Interviewer: The target is a putative bacterial transcriptional regulator, with this sequence: MNHPKGRWRAEMPKRRDTVEQDNDDKPVAAERLIFAKNFRKARIAAKLSQRDVRDKTGFAQSWVSEIETGKMAITIDNMAKLAHCVDVPLWQLLVPS

The starting binder is a nanobody, numbered sequentially along its chain: EVQLVESGGGLVQAGESLRLSCAASGSVSGIAYAGWYRQPPGKQREGVAAINYYGDIEYAESVKGRFAISKANAKNTVYLQMNSLRPEDTAVYYCKVRVPFDAYWGQGTQVTVSS

Backbone model:
């Protein structure tokens, strides 16, 4: 089975030290945790490792891991890139299961 | 739960065409990825064509230009148009459908191409 072509390639890892907005004093939005769980489930259904996600998107494997645990804030644009990687529209990854 | 119904297989002569259909029914929220695979007699199952939610398509090199995959989202159905068939296209053809969190296989449909 041939994989669909990746549309995004990056040669540099994302800079985690520039992720803005999350303050340790503020509650985490429920949507962050919903996305984290749903993306992991969709990735497994697509039979992709976190390294496969890195190869398709350019996001560092460690960053993908932190996103899947809900520990890191993520922009809506980066959520959309991850959703595209697993062939699922972003809105479906934001529905509580 | 999703059930897949494959149809359109059969016996044809070389050079003829067939169209395979794979209809998904049940609790289908949308098709993330669909593909056709085939298993020739005595050989391993191999990928033939795939289409994702966004319309990105891949083909095996051996079928490029002869086969076309498509989908009808309103019917949750995936098609494989097979033109200019050759005896080496003889196989059991399987559809695979991935929804956001799970994947399903059809039971297979026989395609036989005589010379």
């Amino acid at each position: 089975m041939n994989h669909p072509k990746g549309r995004w390639r990056a040669e540099m890892p994302k800079r985690r030290d520039t992720v803005e907005q999350d303050n340790d004093d503020k509650p985490v939005a429920a949507e962050r945790l919903i996305f984290a769980k749903n993306f992991r489930k969709a990735r497994i259904a697509a039979k992709l490792s976190q390294r496969d996600v890195r190869d398709k998107t350019g996001f560092a494997q460690s960053w993908v891991s932190e996103i899947e645990t809900g520990k890191m804030a993520i922009t809506i644009d980066n959520m959309a890139k991850l959703a595209h990687c697993v062939d699922v529209p972003l809105w479906q990854l934001l529905v509580p299961s | 739960e999703v059930q897949l119904v494959e149809s359109g297989g059969g016996l044809v002569q070389a050079g003829e065409s067939l169209r395979l259909s794979c209809a998904a029914s049940g609790s289908v929220s949308g098709i993330a990825y669909a593909g056709w695979y085939r298993q020739p007699p005595g050989k391993q199952r191999e990928g033939v064509a795939a289409i994702n939610y966004y319309g990105d398509i891949e083909y095996a090199e051996s079928v490029k230009g002869r086969f076309a995959i498509s989908k009808a989202n309103a019917k949750n159905t995936v098609y494989l148009q097979m033109n200019s068939l050759r005896p080496e296209d003889t196989a059991v053809y399987y559809c695979k459908v991935r929804v956001p969190f799970d994947a399903y296989w059809g039971q297979g449909t026989q395609v036989t191409v005589s010379s």

Designer: Nothing here is measured; all structures and effects on binding are model predictions.

Interviewer: Is swapping the binder's serine 29 to aspartate expected to increase its affinity for the target?

Designer: No, a decrease is expected. Ser29, in CDR1, makes a backbone hydrogen bond with the target's Gln92. With aspartate, the model cannot place the binder reliably. The added negative charge may be unwelcome here, though the contacts don't establish that. The starting design remains the current lead.

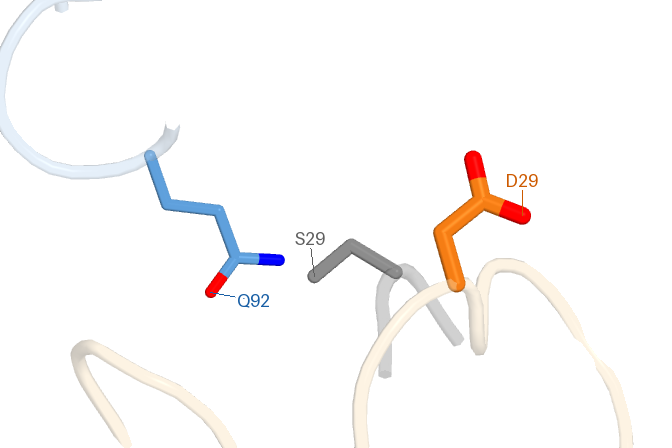
Serine 29 to aspartate beside the target's Gln92, with the old side chain gray, the new one orange and target residues blue. These views use one predicted model apiece and draw its polar contacts as dashes; the discussion ignores those that don't recur across predictions.

Interviewer: Might the glutamate 58 to proline variant bind more poorly?

Designer: Yes, much poorer binding is expected. Glu58, in CDR2, rests against the target's Asn2, and the variant has no dependable binding arrangement. Proline restricts the backbone and lacks an amide hydrogen, so it may distort this part of the nanobody.

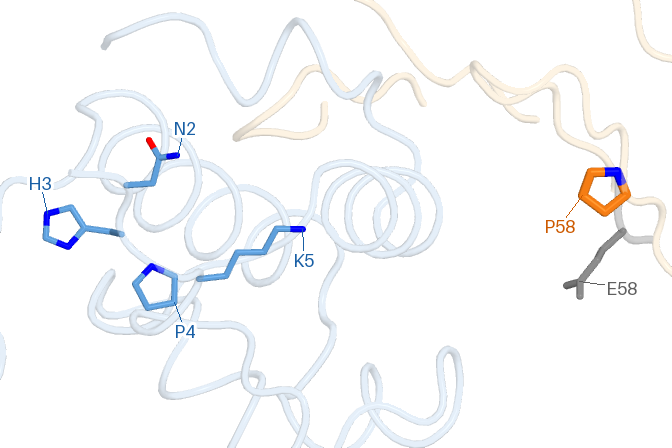
Glutamate 58 to proline, with the target's Asn2, His3, Pro4 and Lys5.

Interviewer: Estimate whether tyrosine 33 to arginine improves, impairs or maintains binding.

Designer: It likely improves binding. Tyr33, in CDR1, has no consistent contact with the target, while arginine just reaches the target's Asp87. A positive charge near that acid is a plausible benefit, although the contact is faint. This variant becomes the current lead.

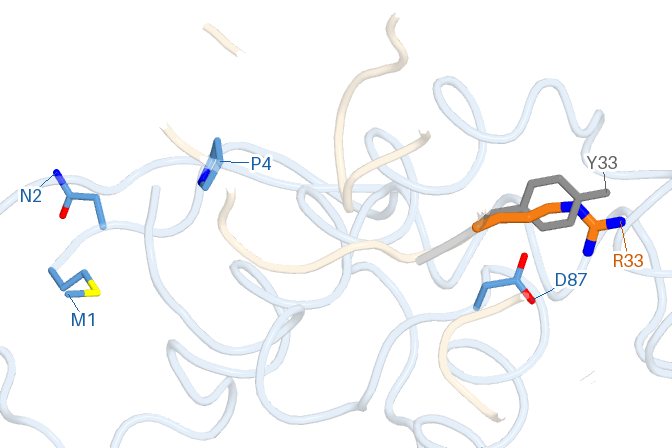
Tyrosine 33 to arginine, with the target's Met1, Asn2, Pro4 and Asp87.

Interviewer: How would you rate tyrosine 53 to asparagine?

Designer: Harmful to predicted binding. Tyr53, in CDR2, lies against the target's Pro89, and aromatic rings make good partners for proline. The smaller, polar asparagine only grazes Pro89 and the target's Asp87, so the loss of packing probably explains the drop. Tyr53 stays.

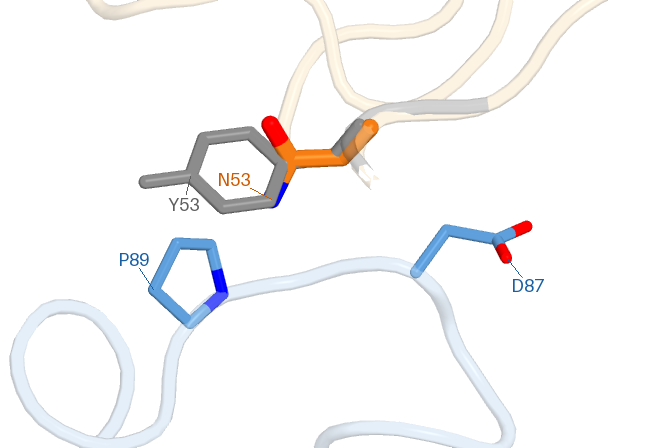
Tyrosine 53 to asparagine, with the target's Asp87 and Pro89.

Interviewer: Does asparagine 52 to histidine, together with arginine 98 to leucine, raise, lower or preserve binding?

Designer: It lowers predicted binding sharply. Asn52, in CDR2, hydrogen-bonds to the target's Asp87. Arg98, in CDR3, forms a salt bridge with that same acid, bonds to the backbone of the target's Val86 and lies against its Ala45 and Ala46. The variant yields no reliable complex. Leucine cannot supply those polar bonds, but the damage can't be divided between the swaps.

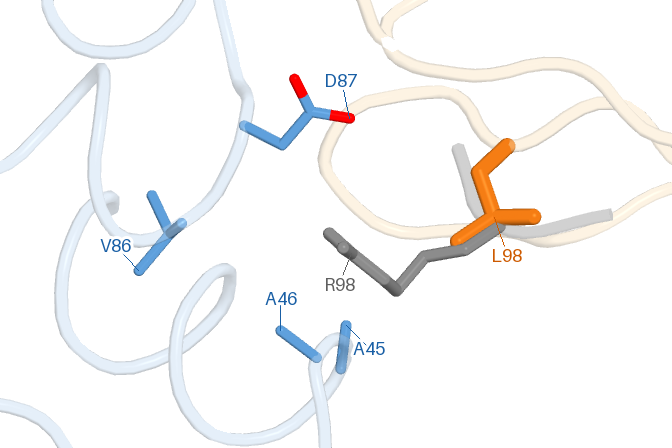
Arginine 98 to leucine, with the target's Ala45, Ala46, Val86 and Asp87.

Interviewer: Would serine 29 to alanine plus tyrosine 53 to isoleucine bind better or worse than the current lead?

Designer: Far worse, by prediction. In the current lead, Ser29 only brushes the target's Gln92, while Tyr53 covers its Pro89. The variant's placement is uncertain. Branched isoleucine may be a poor substitute for a flat ring, but the alanine could also contribute.

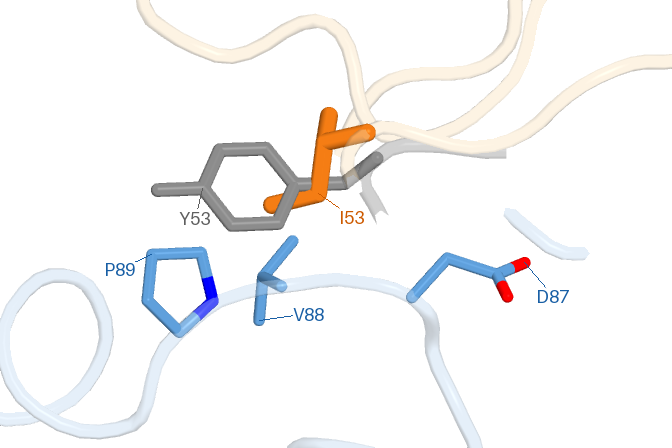
Tyrosine 53 to isoleucine near the target's Asp87, Val88 and Pro89, with the variant laid onto the earlier design's pose.

Interviewer: Is tyrosine 54 to lysine expected to increase affinity?

Designer: No, it is expected to fall. Tyr54, in CDR2, presses against the target's His84 and Asp87 and hydrogen-bonds to the backbone of its Val88. Lysine keeps only His84, adding a hydrogen bond there. Elsewhere, the binder's Arg33 gains a salt bridge to Asp87 and Tyr53 gains contact with Asp87 and Val88, while Arg98 loses its packing against Asp87. The gains apparently don't make up for the missing ring.

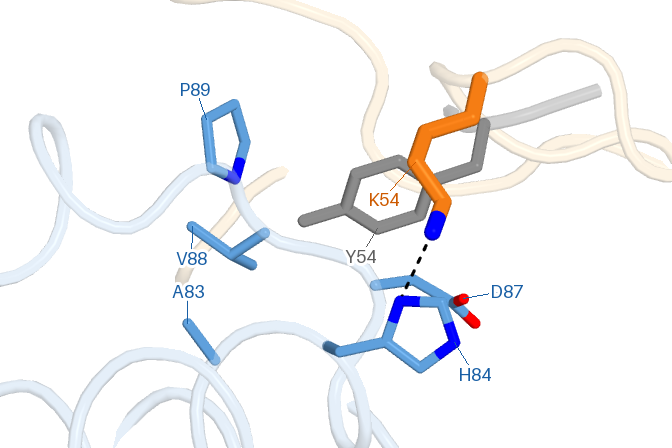
Tyrosine 54 to lysine, with the target's Ala83, His84, Asp87, Val88 and Pro89.

Interviewer: Might arginine 33 to alanine with phenylalanine 101 to leucine weaken binding?

Designer: Yes, it should weaken it greatly. Phe101, in CDR3, nestles among the target's Asn38, Lys41, Ala42 and Leu93, and Arg33 lightly touches its Asp87. The model finds no convincing fit for the variant. Leucine offers less surface and alanine removes a charge, so either could be responsible.

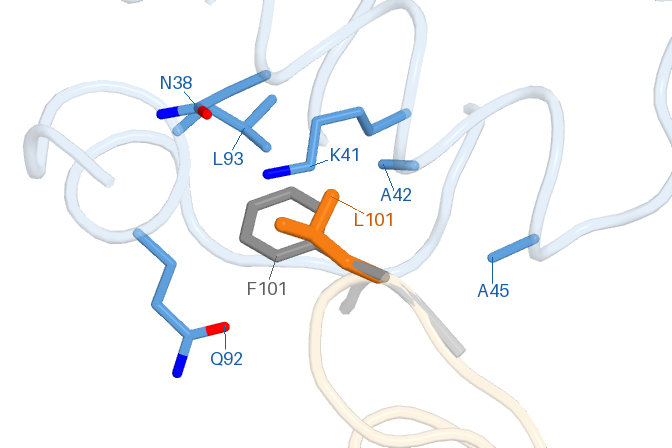
Phenylalanine 101 to leucine near the target's Asn38, Lys41, Ala42 and Leu93, with the variant laid onto the earlier design's pose.

Interviewer: What is your estimate for proline 100 to phenylalanine?

Designer: It likely impairs binding severely. Pro100, in CDR3, sits against the target's Val88, and with phenylalanine no trustworthy arrangement emerges. Both side chains are nonpolar, so the large ring may simply need more room than this spot offers.

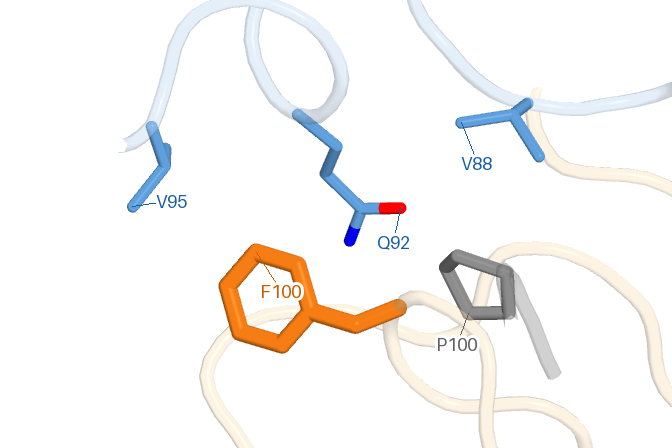
Proline 100 to phenylalanine, with the target's Val88, Gln92 and Val95.

Interviewer: Rate arginine 33 to histidine combined with tyrosine 53 to leucine.

Designer: Very harmful, most likely. The binder gives up both the arginine near the target's Asp87 and the tyrosine on its Pro89, and the model cannot settle on a complex. Histidine is shorter than arginine and usually neutral, and leucine has no aromatic face. This step doesn't separate their effects.

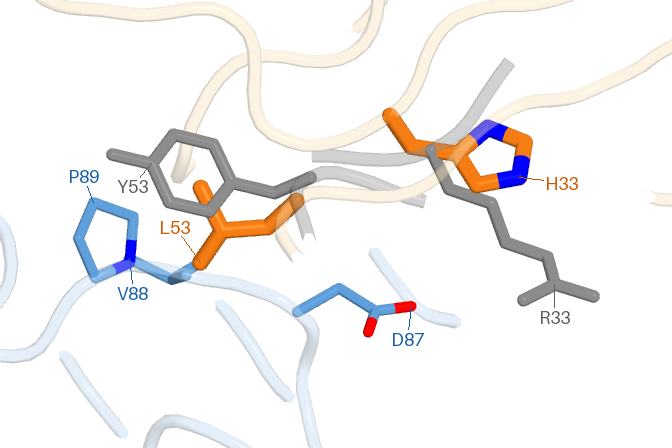
Tyrosine 53 to leucine and arginine 33 to histidine, with the target's Asp87, Val88 and Pro89.

Interviewer: Does asparagine 52 to lysine raise, lower or preserve binding?

Designer: It is predicted to lower it a great deal. Asn52 both touches and hydrogen-bonds to the target's Asp87, whereas the lysine variant has no reliable placement. A positive charge might seem ideal beside an acid, but this position probably needs the short reach and geometry of the amide.

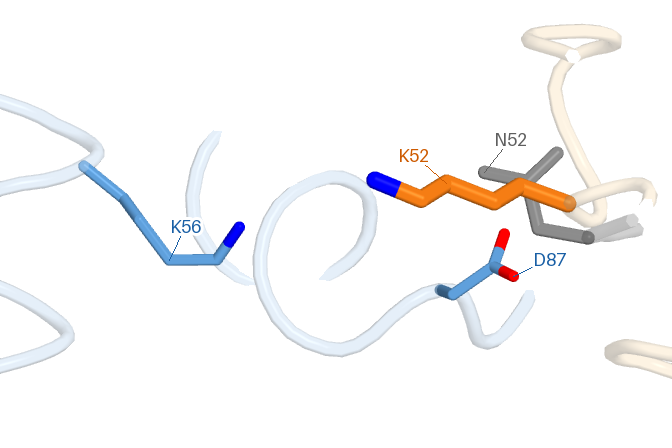
Asparagine 52 to lysine, with the target's Lys56 and Asp87.

Interviewer: Would tyrosine 53 to phenylalanine with phenylalanine 101 to tyrosine bind better or worse than the current lead?

Designer: Much worse, the model predicts. One hydroxyl leaves the ring on the target's Pro89, and another joins the ring beside its Asn38, Lys41, Ala42 and Leu93. Conservative as that looks, no credible complex remains. The new hydroxyl might crowd its site, or the old one might matter; the contacts can't say which.

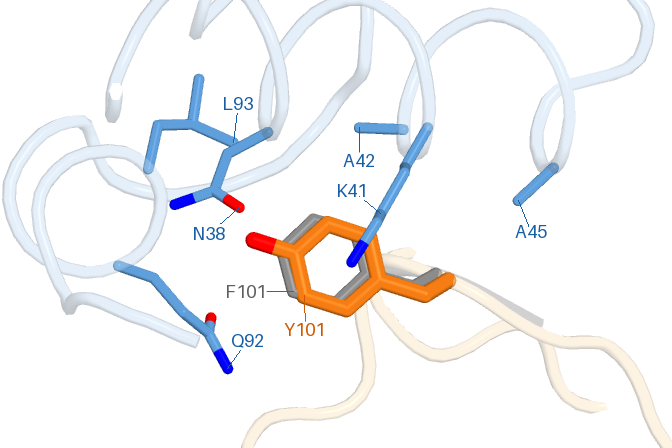
Phenylalanine 101 to tyrosine, with the target's Asn38, Lys41, Ala42, Ala45, Gln92 and Leu93.

Interviewer: Is aspartate 102 to asparagine expected to increase affinity?

Designer: No, essentially no change is expected. Either residue at this CDR3 position only skims the target's Ala45, so the charge appears to matter little. The current lead keeps Asp102.

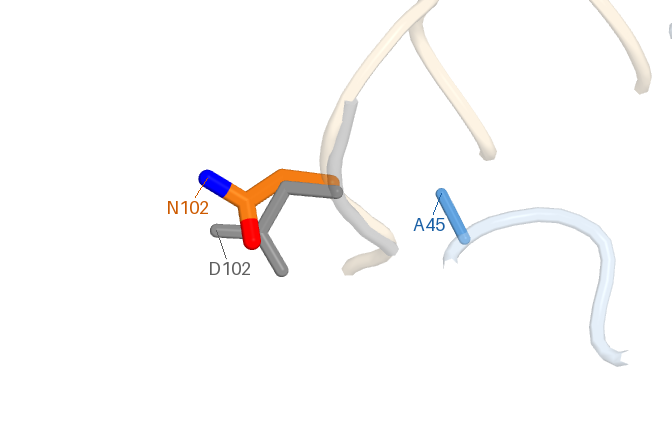
Aspartate 102 to asparagine, with the target's Ala45.

Interviewer: Might tyrosine 54 to phenylalanine bind more poorly?

Designer: No, it should bind better. The hydrogen bond to the backbone of the target's Val88 disappears, but the ring stays against its His84 and Asp87 and now rests on Val88 too. Burying a hydroxyl means stripping away water, and that bond may not have repaid the cost. Phe54 joins Arg33 in the current lead.

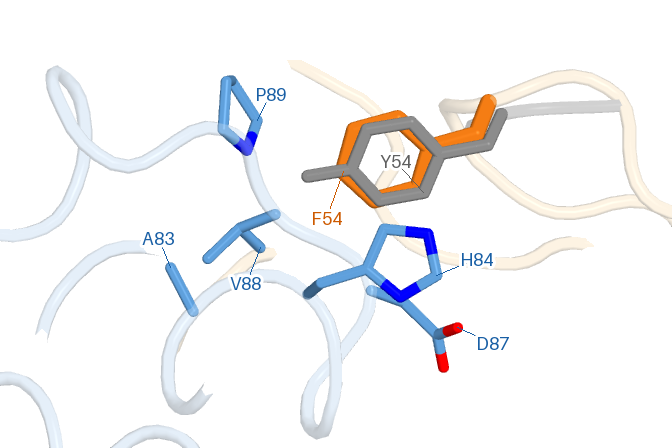
Tyrosine 54 to phenylalanine, with the target's Ala83, His84, Asp87, Val88 and Pro89.

Interviewer: Estimate the effect of phenylalanine 54 to histidine.

Designer: It likely impairs binding heavily. Histidine still meets the target's His84 but loses the contacts with its Asp87 and Val88. Taken with the lysine and tyrosine results, this suggests the site prefers a broad, nonpolar ring to a smaller polar one or a charged chain.

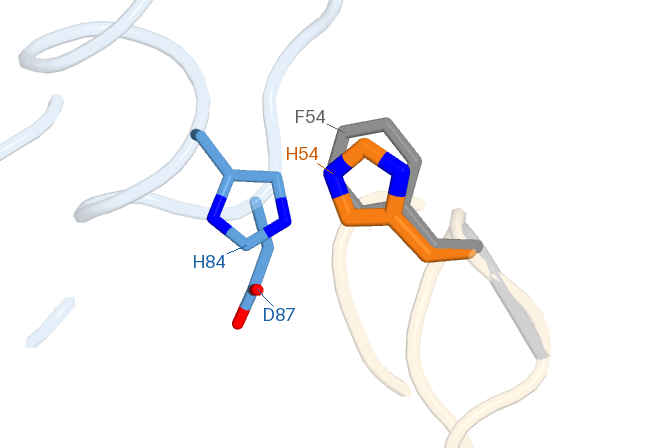
Phenylalanine 54 to histidine near the target's His84 and Asp87, with the old binder laid onto the new pose.

Interviewer: How do you rate arginine 98 to lysine?

Designer: Most likely very harmful. Lysine keeps the positive charge, yet the model no longer positions the binder with confidence. Arginine's flat guanidinium group can donate hydrogen bonds in several directions, which probably lets it hold the target's Asp87 and Val86 backbone together while the side chain lies against Ala45 and Ala46. Charge alone seems insufficient.

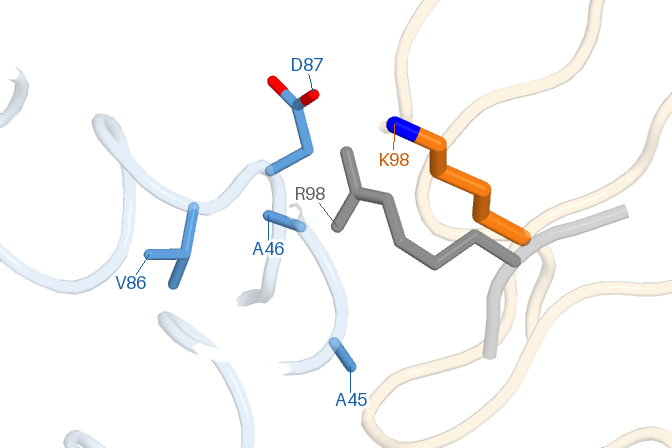
Arginine 98 to lysine, with the target's Ala45, Ala46, Val86 and Asp87.

Interviewer: Does asparagine 52 to histidine with tyrosine 53 to methionine raise, lower or preserve binding?

Designer: It lowers it substantially, by prediction. These neighbors normally supply a hydrogen bond to the target's Asp87 and a ring against its Pro89, and the variant has no well-defined binding mode. Both positions have proved sensitive to single swaps, so neither change can take the blame alone.

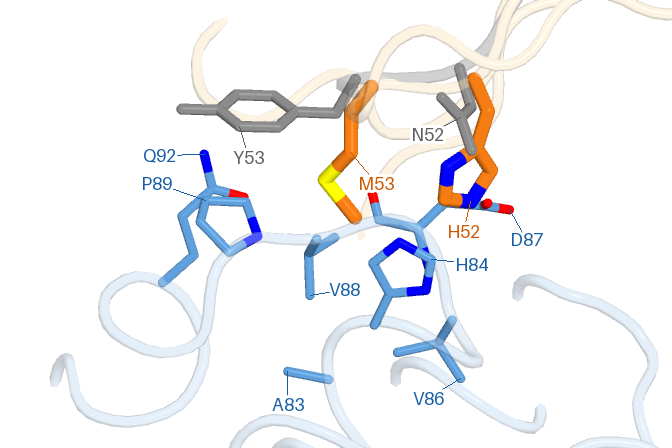
Tyrosine 53 to methionine and asparagine 52 to histidine near the target's His84, Asp87, Val88 and Pro89, with the variant laid onto the earlier design's pose.

Interviewer: Would glycine 30 to aspartate with proline 100 to valine bind better or worse than the current lead?

Designer: Better, according to the prediction. Gly30, in CDR1, grazes the target's Gln92, and aspartate brushes its Trp91 as well. Valine keeps proline's contact with the target's Val88, consistent with a compact nonpolar residue suiting that spot. The binder's Arg33 now settles against Asp87, while its Phe101 loses contact with Leu93. These shifts don't clearly explain the gain, and neither swap is tested alone. Both are kept.

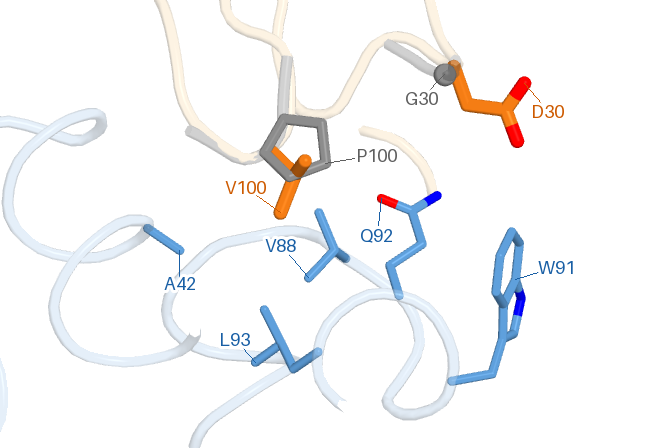
Proline 100 to valine and glycine 30 to aspartate, with the target's Ala42, Val88, Trp91, Gln92 and Leu93.

Interviewer: Which design comes out best overall?

Designer: That one, carrying Asp30, Arg33, Phe54 and Val100. It is predicted to bind far better than the start, with a confidently modelled interface.

Its sequence is: EVQLVESGGGLVQAGESLRLSCAASGSVSDIARAGWYRQPPGKQREGVAAINYFGDIEYAESVKGRFAISKANAKNTVYLQMNSLRPEDTAVYYCKVRVVFDAYWGQGTQVTVSS

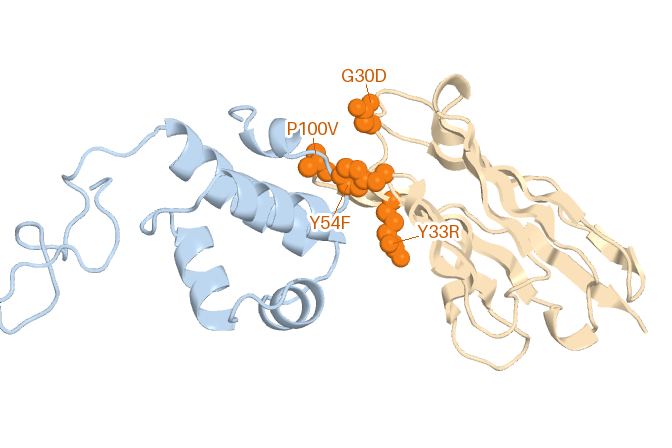
The whole final complex, with the target pale blue, the binder pale orange and the side chains that differ from the start as orange spheres.

Interviewer: What does this target want from a binder?

Designer: The predictions favor surrounding the target's loop residue Asp87 with well-fitted partners. From the binder, that means arginine at 98 for the salt bridge and backbone bond, asparagine at 52 for a hydrogen bond, and Ala32 and Arg33 alongside.

Around that center, they favor close packing: tyrosine at 53 on the target's Pro89, phenylalanine at 54 across His84, Asp87 and Val88, and a compact nonpolar residue at 100 against Val88. Phenylalanine at 101 covers the target's helical Asn38, Lys41 and Ala42, though it is only ever changed in paired swaps.

In the binder, they argue against lysine at 52, 54 or 98, histidine at 54, asparagine at 53, a bulky ring at 100, proline at 58 and aspartate at 29. Near this target's Asp87, a positive charge appears useful only when the side chain carrying it also fits.